Recognition of a Peptidase U32 Fragment by an Antibody Fv

The most distinctive feature of this site is a phenylalanine in a loop of the target, a large aromatic ring that a binder can surround. Next to it are two lysines, and beyond them lie a mostly apolar strand surface and a glutamate. The target is Peptidase U32 from the Microgenomates group, and the sequence shown may be only one domain of it. The binder is an antibody Fv with a heavy and a light chain. Structures and outcomes alike are computed: each mutation is judged by how confidently a structure prediction model scores the interface, not by measurement. Whether any of these designs binds in reality is unknown.

Target sequence: MFKIGTVSKYYEKTGVSIVTLISDLSINDSIRVMDRLKDSIQPKIEYIQIGFKKVSFAPKGETVAIKFDEQIKEGSEIFRG
Starting design: VH: QVQLVQSGAEVKKPGSSVKVSCKASGGSIRSRDISWVRQAPGQGLEWMGWIFPLDGDTNYAQKFQGRVIITADESSNTAYMELNSLKSEDTAVYYCAKYGYEYVPYSGNLVGAYLDIWGQGTMVTVSS VL: DIVLTQTPLSLPVSLGDQASISCRSSQSLLDSDGNTFLHWYLQKPGQSPKLLIYKVSNRFSGVPDRFSGSGSGTDFTLKISRVEAEDLGVYFCSQTTSGGIVTFGAGTKLELK

The predicted pose of the binder on its target:
Amino acid sequence: MFKIGTVSKYYEKTGVSIVTLISDLSINDSIRVMDRLKDSIQPKIEYIQIGFKKVSFAPKGETVAIKFDEQIKEGSEIFRG
Amino acid sequence: QVQLVQSGAEVKKPGSSVKVSCKASGGSIRSRDISWVRQAPGQGLEWMGWIFPLDGDTNYAQKFQGRVIITADESSNTAYMELNSLKSEDTAVYYCAKYGYEYVPYSGNLVGAYLDIWGQGTMVTVSS
Amino acid sequence: DIVLTQTPLSLPVSLGDQASISCRSSQSLLDSDGNTFLHWYLQKPGQSPKLLIYKVSNRFSGVPDRFSGSGSGTDFTLKISRVEAEDLGVYFCSQTTSGGIVTFGAGTKLELK
């Protein structure tokens, strides 16, 4: 499992997670999200947004908005695989 | 830290075109919106448009529609602004600038922005 | 279209003075989500503009705390508590839409008496 980043902010009304990426992210990546209580889910990415644009790929080092198809707890860690 | 370095000053005749470059160092601009802003001598700042280099998408200010072409070359980490059919009133310093983003709900969207890093400017003089 | 009107256009000061610059928007800048993307830039003589204040009141990195921004809706103010020589130049208020469209005020020149 590759760590992608940590959810620094979660907006409940929109379902959007804010993440600073420590690894590249593609829209089709298989994702696992783990909260502080070690509960994990495997949500699908609905979209990734950089700046004004929705993108299919976001490079390492960017801060991005990610919409998952499930609710996310703020502070959760995101992994690929 | 990203730095933006622009091409040198140009003197142009009316009716010609100019293409100003904006090369980034210290980080990639491929996933960052780049804006162009100009300033006529003794006057204020005027936004011209932006580009998202990764996919080449642009948004132009209405005043410049049809005369401005903003492009980017991802491999050289460089953005370009071309202004066509130059007139004397196009005499100005032309700046490139990078957006900084704040991801918050804003007008039904996910992001607000500001211009956080600016190039040094390129003087373009249009005269007979 | 949003128009930003700055007053005054020229502000003569002595070093150590408090300075106050106004920016008025033709439309409310408070969006439906409660945010306002109104910013302040300083252009020192012979230099490019630099970001000072973003989102009404937030100082950008490295900006001294003698700079403060305030306001809401249509009326915004930049204050400098004690003007120093390096503060001289032209101050621009600016608004950025969620689509990245940028509007500038005409500028306020802060200059010595």
């Amino acid at each position: 499992m590759f760590k992608i980043g940590t959810v620094s902010k979660y907006y409940e009304k929109t379902g959007v997670s804010i993440v600073t990426l420590i690894s590249d992210l593609s829209i089709n990546d298989s994702i696992r999200v783990m909260d502080r209580l070690k509960d994990s889910i495997q949500p699908k990415i609905e979209y990734i947004q950089i700046g004004f644009k929705k993108v299919s790929f976001a490079p390492k080092g960017e801060t991005v908005a990610i919409k998952f198809d499930e609710q996310i707890k703020e502070g959760s860690e995101i992994f690929r695989g | 830290q990203v730095q933006l370095v622009q091409s040198g000053a140009e003197v142009k005749k009316p009716g010609s075109s100019v293409k100003v470059s904006c090369k980034a160092s210290g980080g990639s601009i491929r996933s960052r919106d780049i804006s162009w802003v100009r300033q006529a001598p003794g006057q204020g700042l005027e936004w011209m448009g932006w580009i998202f280099p990764l996919d080449g998408d642009t948004n132009y200010a209405q005043k410049f529609q049809g005369r401005v072409i903003i492009t980017a070359d991802e491999s050289s980490n460089t953005a370009y602004m071309e202004l066509n059919s130059l007139k004397s009133e196009d005499t100005a310093v032309y700046y490139c600038a990078k957006y900084g983003y704040e991801y918050v709900p804003y007008s039904g969207n996910l992001v607000g922005a500001y211009l956080d890093i600016w190039g040094q400017g390129t003087m373009v003089t249009v005269s007979s | 279209d949003i128009v930003l009107t700055q007053t005054p256009l020229s502000l003569p000061v002595s070093l150590g003075d408090q300075a106050s610059i106004s920016c008025r928007s033709s439309q409310s800048l408070l969006d439906s989500d409660g945010n306002t993307f109104l910013h302040w830039y300083l252009q020192k003589p012979g230099q490019s503009p630099k970001l000072l204040i973003y989102k009404v009141s937030n100082r950008f990195s490295g900006v001294p705390d003698r700079f403060s921004g305030s306001g809401s809706g249509t009326d915004f103010t930049l204050k400098i508590s004690r003007v120093e020589a390096e503060d001289l130049g032209v101050y621009f208020c600016s608004q950025t839409t969620s689509g990245g469209i940028v509007t500038f005020g005409a500028g306020t020149k802060l200059e010595l008496k």

Numbering runs sequentially along each chain. In the starting model, target Phe52 is contacted by heavy Asp33, Trp50, Tyr99, Tyr101, Val111 and Ala113. Heavy Asp55 and Asp57 form salt bridges with target Lys53, and heavy Arg32 forms one with target Glu62. Heavy Tyr103 and Leu110 reach the strand surface. Each mutant below is compared with the current lead, which at first is the starting design.

1. The mutation is heavy tyrosine 99 to histidine, in the third heavy-chain loop (CDR-H3). Tyr99 lies against target Phe52. Per the model, binding after this mutation moves sharply downward relative to the current lead, which is kept. The model finds no placement of His99 that it trusts, so no new contacts can be read. A likely reason is that the smaller, more polar histidine ring is a poorer partner for phenylalanine than tyrosine is.

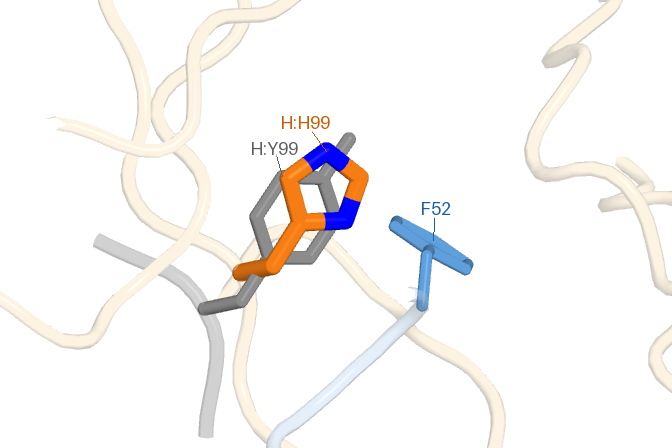
Heavy tyrosine 99 to histidine beside target Phe52, with the old side chain in gray, the new one in orange and the target residue in blue. In every panel, a dashed line is a polar contact in that particular model; the text goes by what most predictions agree on, which may be fewer bonds.

2. The mutation is heavy aspartate 33 to threonine, in CDR-H1. Asp33 also rests against target Phe52. The threonine mutant looks like a better binder than the current lead in the prediction, and it becomes the new lead. Thr33 keeps the contact with Phe52, while light Asp33 gains a salt bridge with target Lys13. The gain may come from removing a negative charge from beside an aromatic ring.

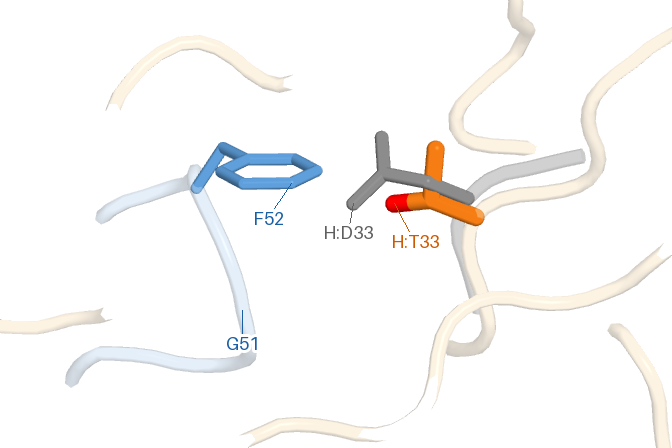
Heavy aspartate 33 to threonine, with target Gly51 and Phe52.

3. The mutation is heavy phenylalanine 52 to tyrosine, in CDR-H2. Heavy Phe52, not to be confused with the target's Phe52, touches target Ile50, Lys53 and Val55. The mutant is predicted to engage the target less tightly than the current lead does, and the lead stands. Tyr52 still meets Lys53 and Val55 but not Ile50, and the light Asp33 salt bridge with Lys13 disappears. The added hydroxyl may suit the apolar Ile50 less well, though the lost salt bridge could matter too.

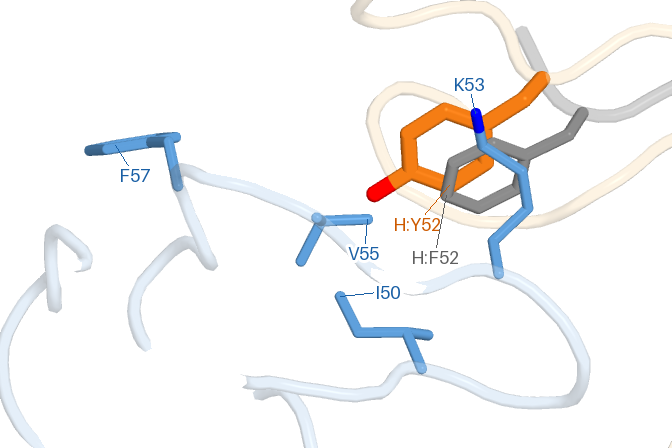
Heavy phenylalanine 52 to tyrosine, with target Ile50, Lys53, Val55 and Phe57.

4. The mutation is heavy phenylalanine 52 to glutamate, at the same position and with the same starting contacts: target Ile50, Lys53 and Val55. With glutamate there, the predicted affinity of the binder for the target falls steeply, and the lead is unchanged. Glu52 touches only Lys53, and heavy Val111 loses its contact with target Gly51. A charged side chain is probably a poor substitute for an aromatic one beside Ile50 and Val55, even with a lysine nearby.

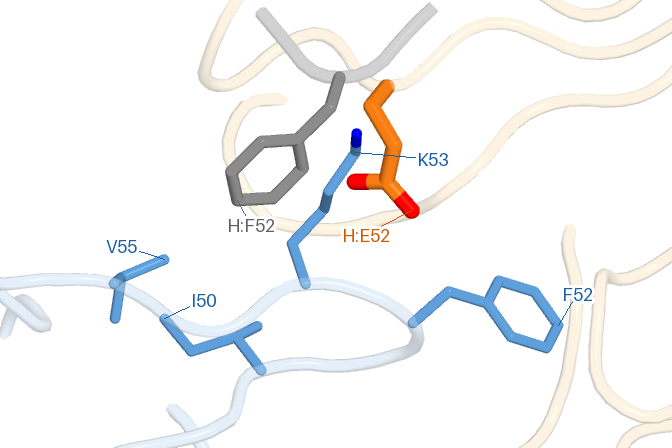
Heavy phenylalanine 52 to glutamate, with target Ile50, Phe52, Lys53 and Val55.

5. The mutation is light glycine 100 to aspartate, in CDR-L3. Gly100 makes only marginal contact with target Phe52. The predicted binding of this mutant is on par with that of the current lead, which is retained. Asp100 now rests against Phe52. Heavy Trp50 gains a contact with target Lys53 and heavy Tyr106 one with target Lys13, while heavy Leu110 loses target Val16. These gains and losses may roughly cancel.

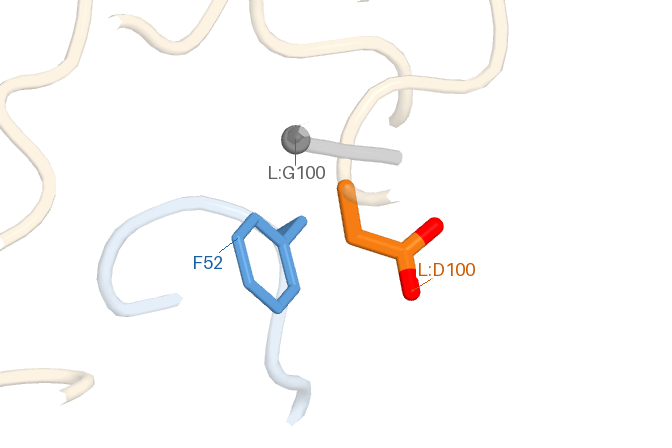
Light glycine 100 to aspartate, with target Phe52.

6. The mutation is heavy tyrosine 99 to phenylalanine, in CDR-H3, where Tyr99 contacts target Phe52. Scored against the target, the mutant shows a predicted loss in affinity, and the lead remains in place. Phe99 keeps the contact with Phe52, and heavy Leu54 gains one with target Phe57, but the light Asp33 salt bridge with Lys13 is lost. Since only a hydroxyl has been removed at position 99, that group probably contributes something, although the listed contacts do not show what.

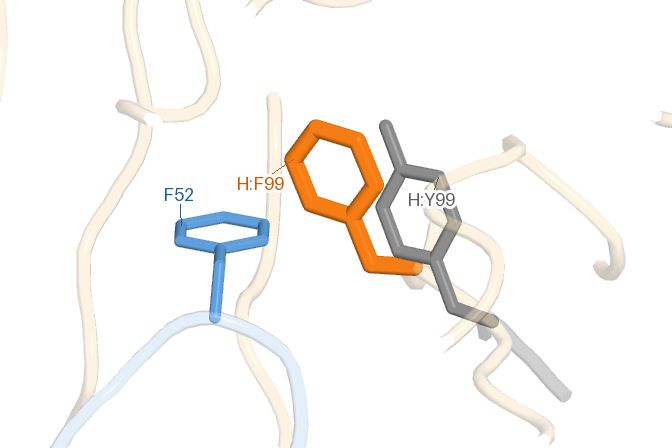
Heavy tyrosine 99 to phenylalanine, with target Phe52.

7. The mutation is heavy tyrosine 103 to histidine, in CDR-H3. Tyr103 lies over target Ile18, Thr63 and Ala65. Its side chain hydrogen-bonds to the backbone of Gly51 and Thr63, and its own backbone bonds to Tyr11. Per the model, binding moves neither up nor down relative to the current lead, which stays. His103 keeps only Ile18. Contacts from heavy Pro105 to Tyr11 and from heavy Leu110 to Val16 also go, as does the light Asp33 salt bridge, while heavy Trp50 gains Lys53. The contacts do not explain why so much can be lost at no predicted cost.

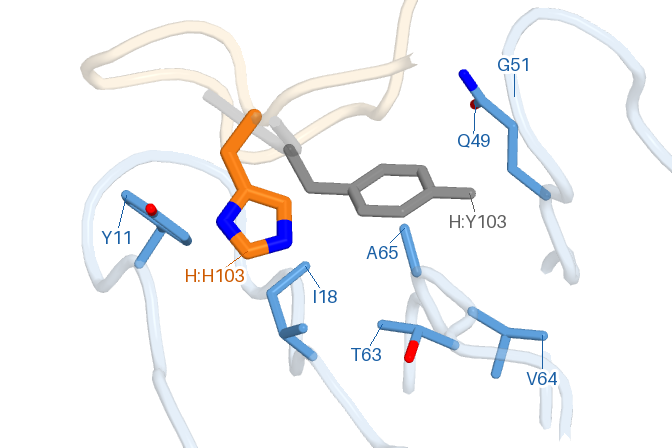
Heavy tyrosine 103 to histidine, with target Tyr11, Ile18, Gln49, Gly51, Thr63, Val64 and Ala65.

8. Three heavy-chain mutations come together: aspartate 57 to tryptophan, tyrosine 99 to valine and leucine 110 to glutamate. Asp57 forms a salt bridge with target Lys53, Tyr99 touches target Phe52, and Leu110 covers target Thr14, Val16 and Tyr47. The triple mutant looks like a much worse binder than the current lead in the prediction, and the lead holds. None of the new side chains has a trustworthy placement. Lost charge pairing, lost aromatic packing and a charge on an apolar surface could each contribute, and nothing here separates them.

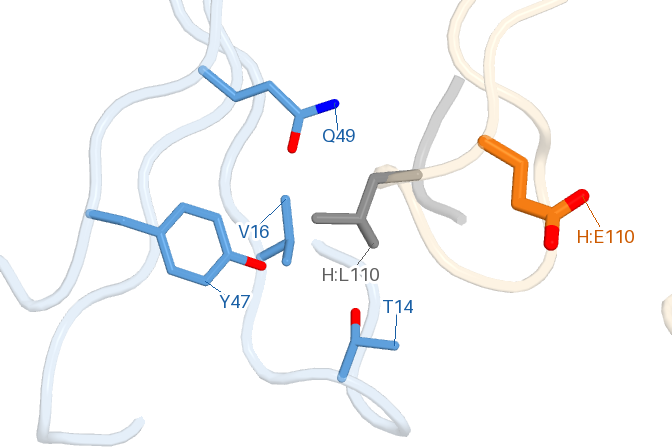
Heavy leucine 110 to glutamate, with target Thr14, Val16, Tyr47 and Gln49.

9. The mutation is heavy arginine 32 to lysine, in CDR-H1. Arg32 forms a salt bridge with target Glu62. The lysine mutant is predicted to engage the target more tightly than the current lead does, and it takes over as lead. Lys32 forms the same salt bridge, so the positive charge that suits Glu62 is preserved. The contacts do not show why lysine should be preferred to arginine.

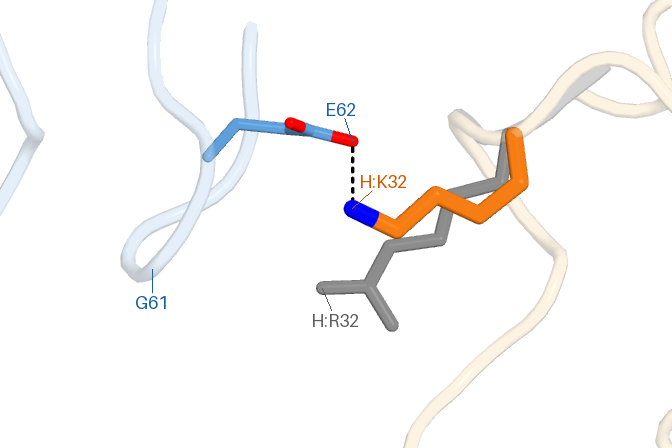
Heavy arginine 32 to lysine, with target Gly61 and Glu62.

10. Three mutations come together: heavy proline 105 to phenylalanine and heavy glycine 112 to isoleucine, both in CDR-H3, and light asparagine 35 to aspartate, in CDR-L1. Pro105 touches target Tyr11; the other two have no steady target contact. With all three in place, the predicted affinity rises, and this mutant becomes the lead. Phe105 reaches Tyr11, Val16 and Ala65, and its backbone bonds to Thr14. Ile112 and light Asp35 still touch nothing steadily. Heavy Trp50, Leu54 and Tyr106 gain Lys53, Phe57 and Tyr11 respectively, while heavy Leu110 loses Val16, Tyr47 and Gln49. The larger aromatic surface at 105 may help, but the gain belongs to the set.

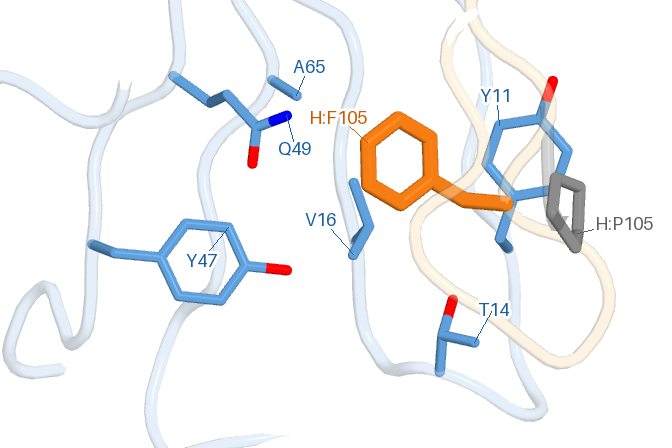
Heavy proline 105 to phenylalanine, with target Tyr11, Thr14, Val16, Tyr47, Gln49 and Ala65.

11. Three heavy-chain mutations come together: aspartate 55 to glutamate, tyrosine 101 to phenylalanine and phenylalanine 105 to tyrosine. Asp55 forms a salt bridge with target Lys53, Tyr101 touches target Gly51 and Phe52, and Phe105 covers Tyr11, Val16 and Ala65. The predicted binding is on par with that of the current lead, which is kept. Glu55 contacts Val55 instead of pairing with Lys53. Phe101 keeps its contacts, and Tyr105 keeps its own while adding a hydrogen bond to Gln49. Heavy Tyr103 loses Thr63, and heavy Val111 exchanges Gly51 for Phe52. The new hydrogen bond may offset the lost salt bridge.

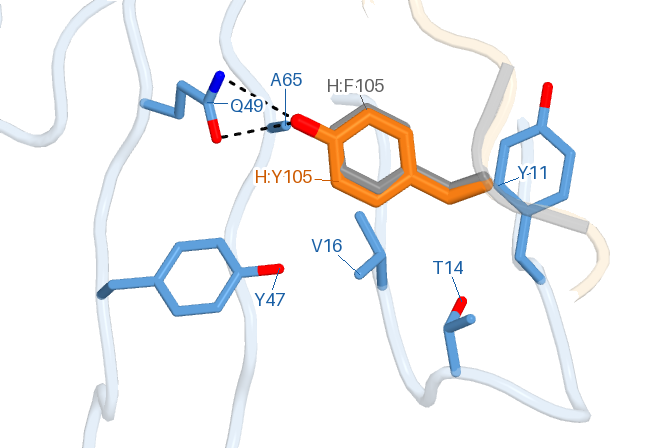
Heavy phenylalanine 105 to tyrosine, with target Tyr11, Thr14, Val16, Tyr47, Gln49 and Ala65.

12. Three CDR-H3 mutations come together: heavy phenylalanine 105 to aspartate, serine 107 to threonine and asparagine 109 to aspartate. Phe105 has the contacts just described, Ser107 touches target Lys13, and Asn109 grazes Tyr47 and Lys54. Scored against the target, the mutant shows no predicted change in affinity, and the lead persists. Asp105 touches Tyr11 and Lys13, and its side chain hydrogen-bonds to Thr14 and to the backbone of Glu12, Lys13 and Thr14. Thr107 makes only slight contact, and Asp109 none that is steady. New polar bonds may make up for the lost aromatic packing.

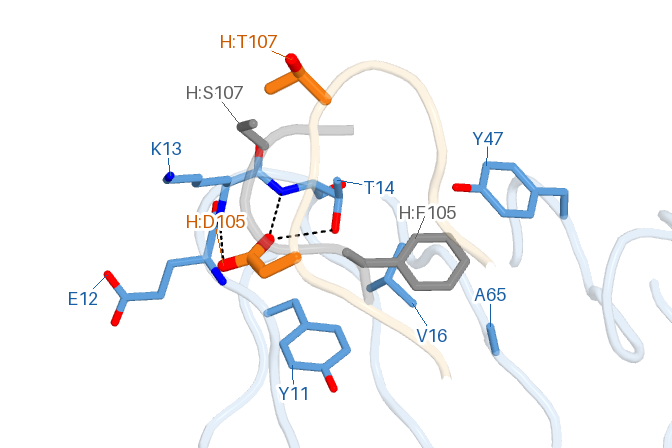
Heavy phenylalanine 105 to aspartate and serine 107 to threonine, with target Tyr11, Glu12, Lys13, Thr14, Val16, Tyr47 and Ala65.

13. The mutation is heavy phenylalanine 52 to tyrosine, now made in the current lead, where Phe52 touches target Ile50, Lys53 and Val55. Per the model, binding moves neither up nor down, and the lead is unchanged. Tyr52 keeps Lys53 and Val55 and loses Ile50, just as in the earlier background. The cost of this hydroxyl therefore seems to depend on the rest of the interface.

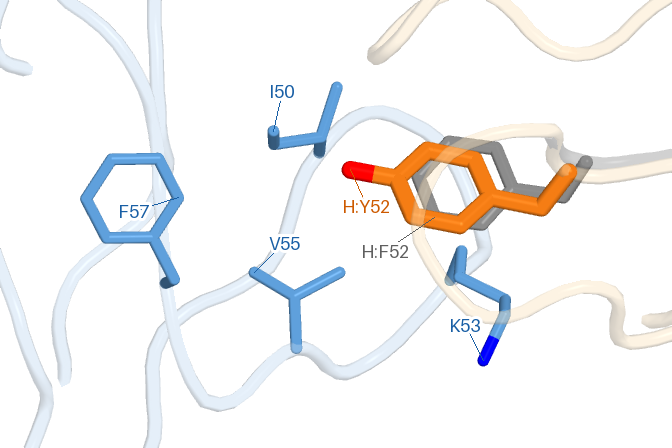
Heavy phenylalanine 52 to tyrosine in the later lead, with target Ile50, Lys53, Val55 and Phe57.

14. The mutation is heavy serine 107 to glutamine, in CDR-H3, where Ser107 touches target Lys13. The glutamine mutant looks like neither a better nor a worse binder than the current lead in the prediction, and the lead stays. Gln107 only grazes Thr14. The original contact probably contributes little.

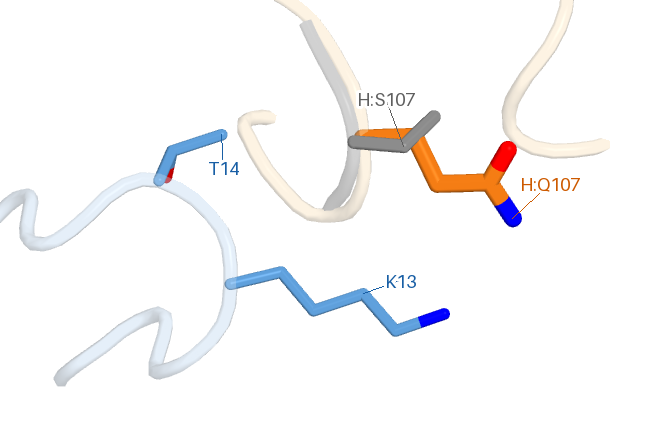
Heavy serine 107 to glutamine, with target Lys13 and Thr14.

15. The mutation is heavy tyrosine 101 to aspartate, in CDR-H3, where Tyr101 touches target Gly51 and Phe52. The mutant is predicted to engage the target far less tightly than the current lead does, and the lead is retained. Asp101 sits near target Glu62, a like charge. Heavy Ser31 and Tyr103 gain Ile50, but heavy Trp50 loses Lys53 and heavy Leu54 loses Phe57. Repulsion between the two acids is a likely contributor.

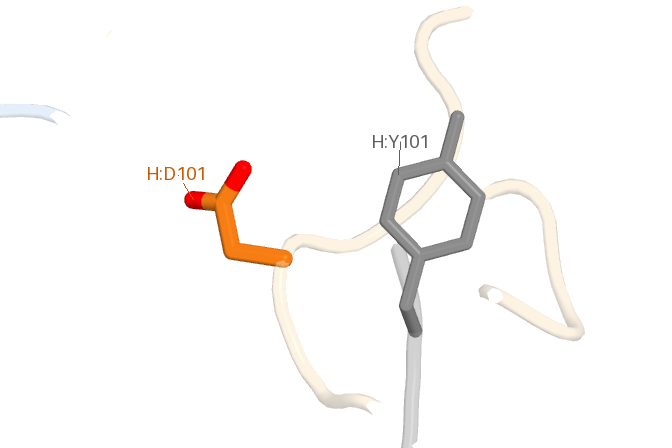
Heavy tyrosine 101 to aspartate, with the old binder laid onto the new pose; no target residue is close enough to be drawn.

The best design overall is the lead from the tenth mutant. It carries heavy Lys32, Thr33, Phe105 and Ile112 and light Asp35, and its predicted binding is far better than that of the starting design.

Final design: VH: QVQLVQSGAEVKKPGSSVKVSCKASGGSIRSKTISWVRQAPGQGLEWMGWIFPLDGDTNYAQKFQGRVIITADESSNTAYMELNSLKSEDTAVYYCAKYGYEYVFYSGNLVIAYLDIWGQGTMVTVSS VL: DIVLTQTPLSLPVSLGDQASISCRSSQSLLDSDGDTFLHWYLQKPGQSPKLLIYKVSNRFSGVPDRFSGSGSGTDFTLKISRVEAEDLGVYFCSQTTSGGIVTFGAGTKLELK

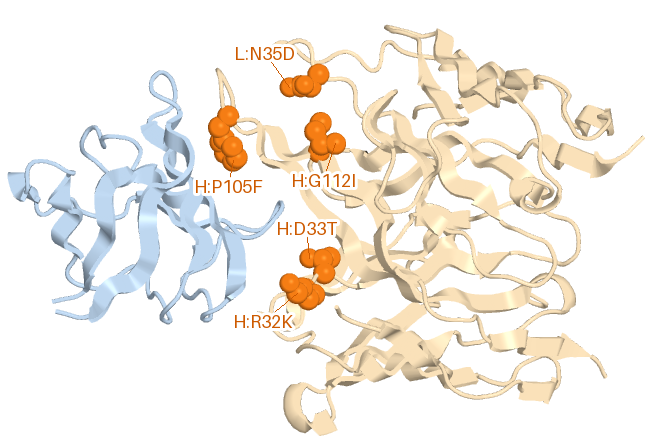
The whole final complex, with the target in pale blue, the binder in pale orange and the side chains that differ from the start as orange spheres.

What this target wants, as far as the predictions go, is an aromatic enclosure for its Phe52. They favor tyrosine at heavy 99, where phenylalanine is worse and histidine much worse. At heavy 101 they favor an aromatic residue: aspartate is strongly disfavored, while phenylalanine is tolerated in a combined mutant. Threonine is preferred to aspartate at heavy 33. Heavy 52 wants an aromatic side chain, with phenylalanine the safer choice, tyrosine dependent on background and glutamate to be avoided.

Charge should match the target locally. A positive side chain at heavy 32, preferably lysine, suits Glu62. Acids at heavy 55 and 57 can pair with Lys53, but both positions are changed only in combinations, so their separate value is unsettled. The same doubt covers apolar leucine at heavy 110. Heavy 105 accepts phenylalanine, tyrosine or aspartate in combined mutants, so an aromatic there is an option rather than a proven need. Heavy 103 and 107 and light 100 tolerate the changes tried, which makes them reasonable places to explore. The clearest thing to avoid is an acid at heavy 52 or 101.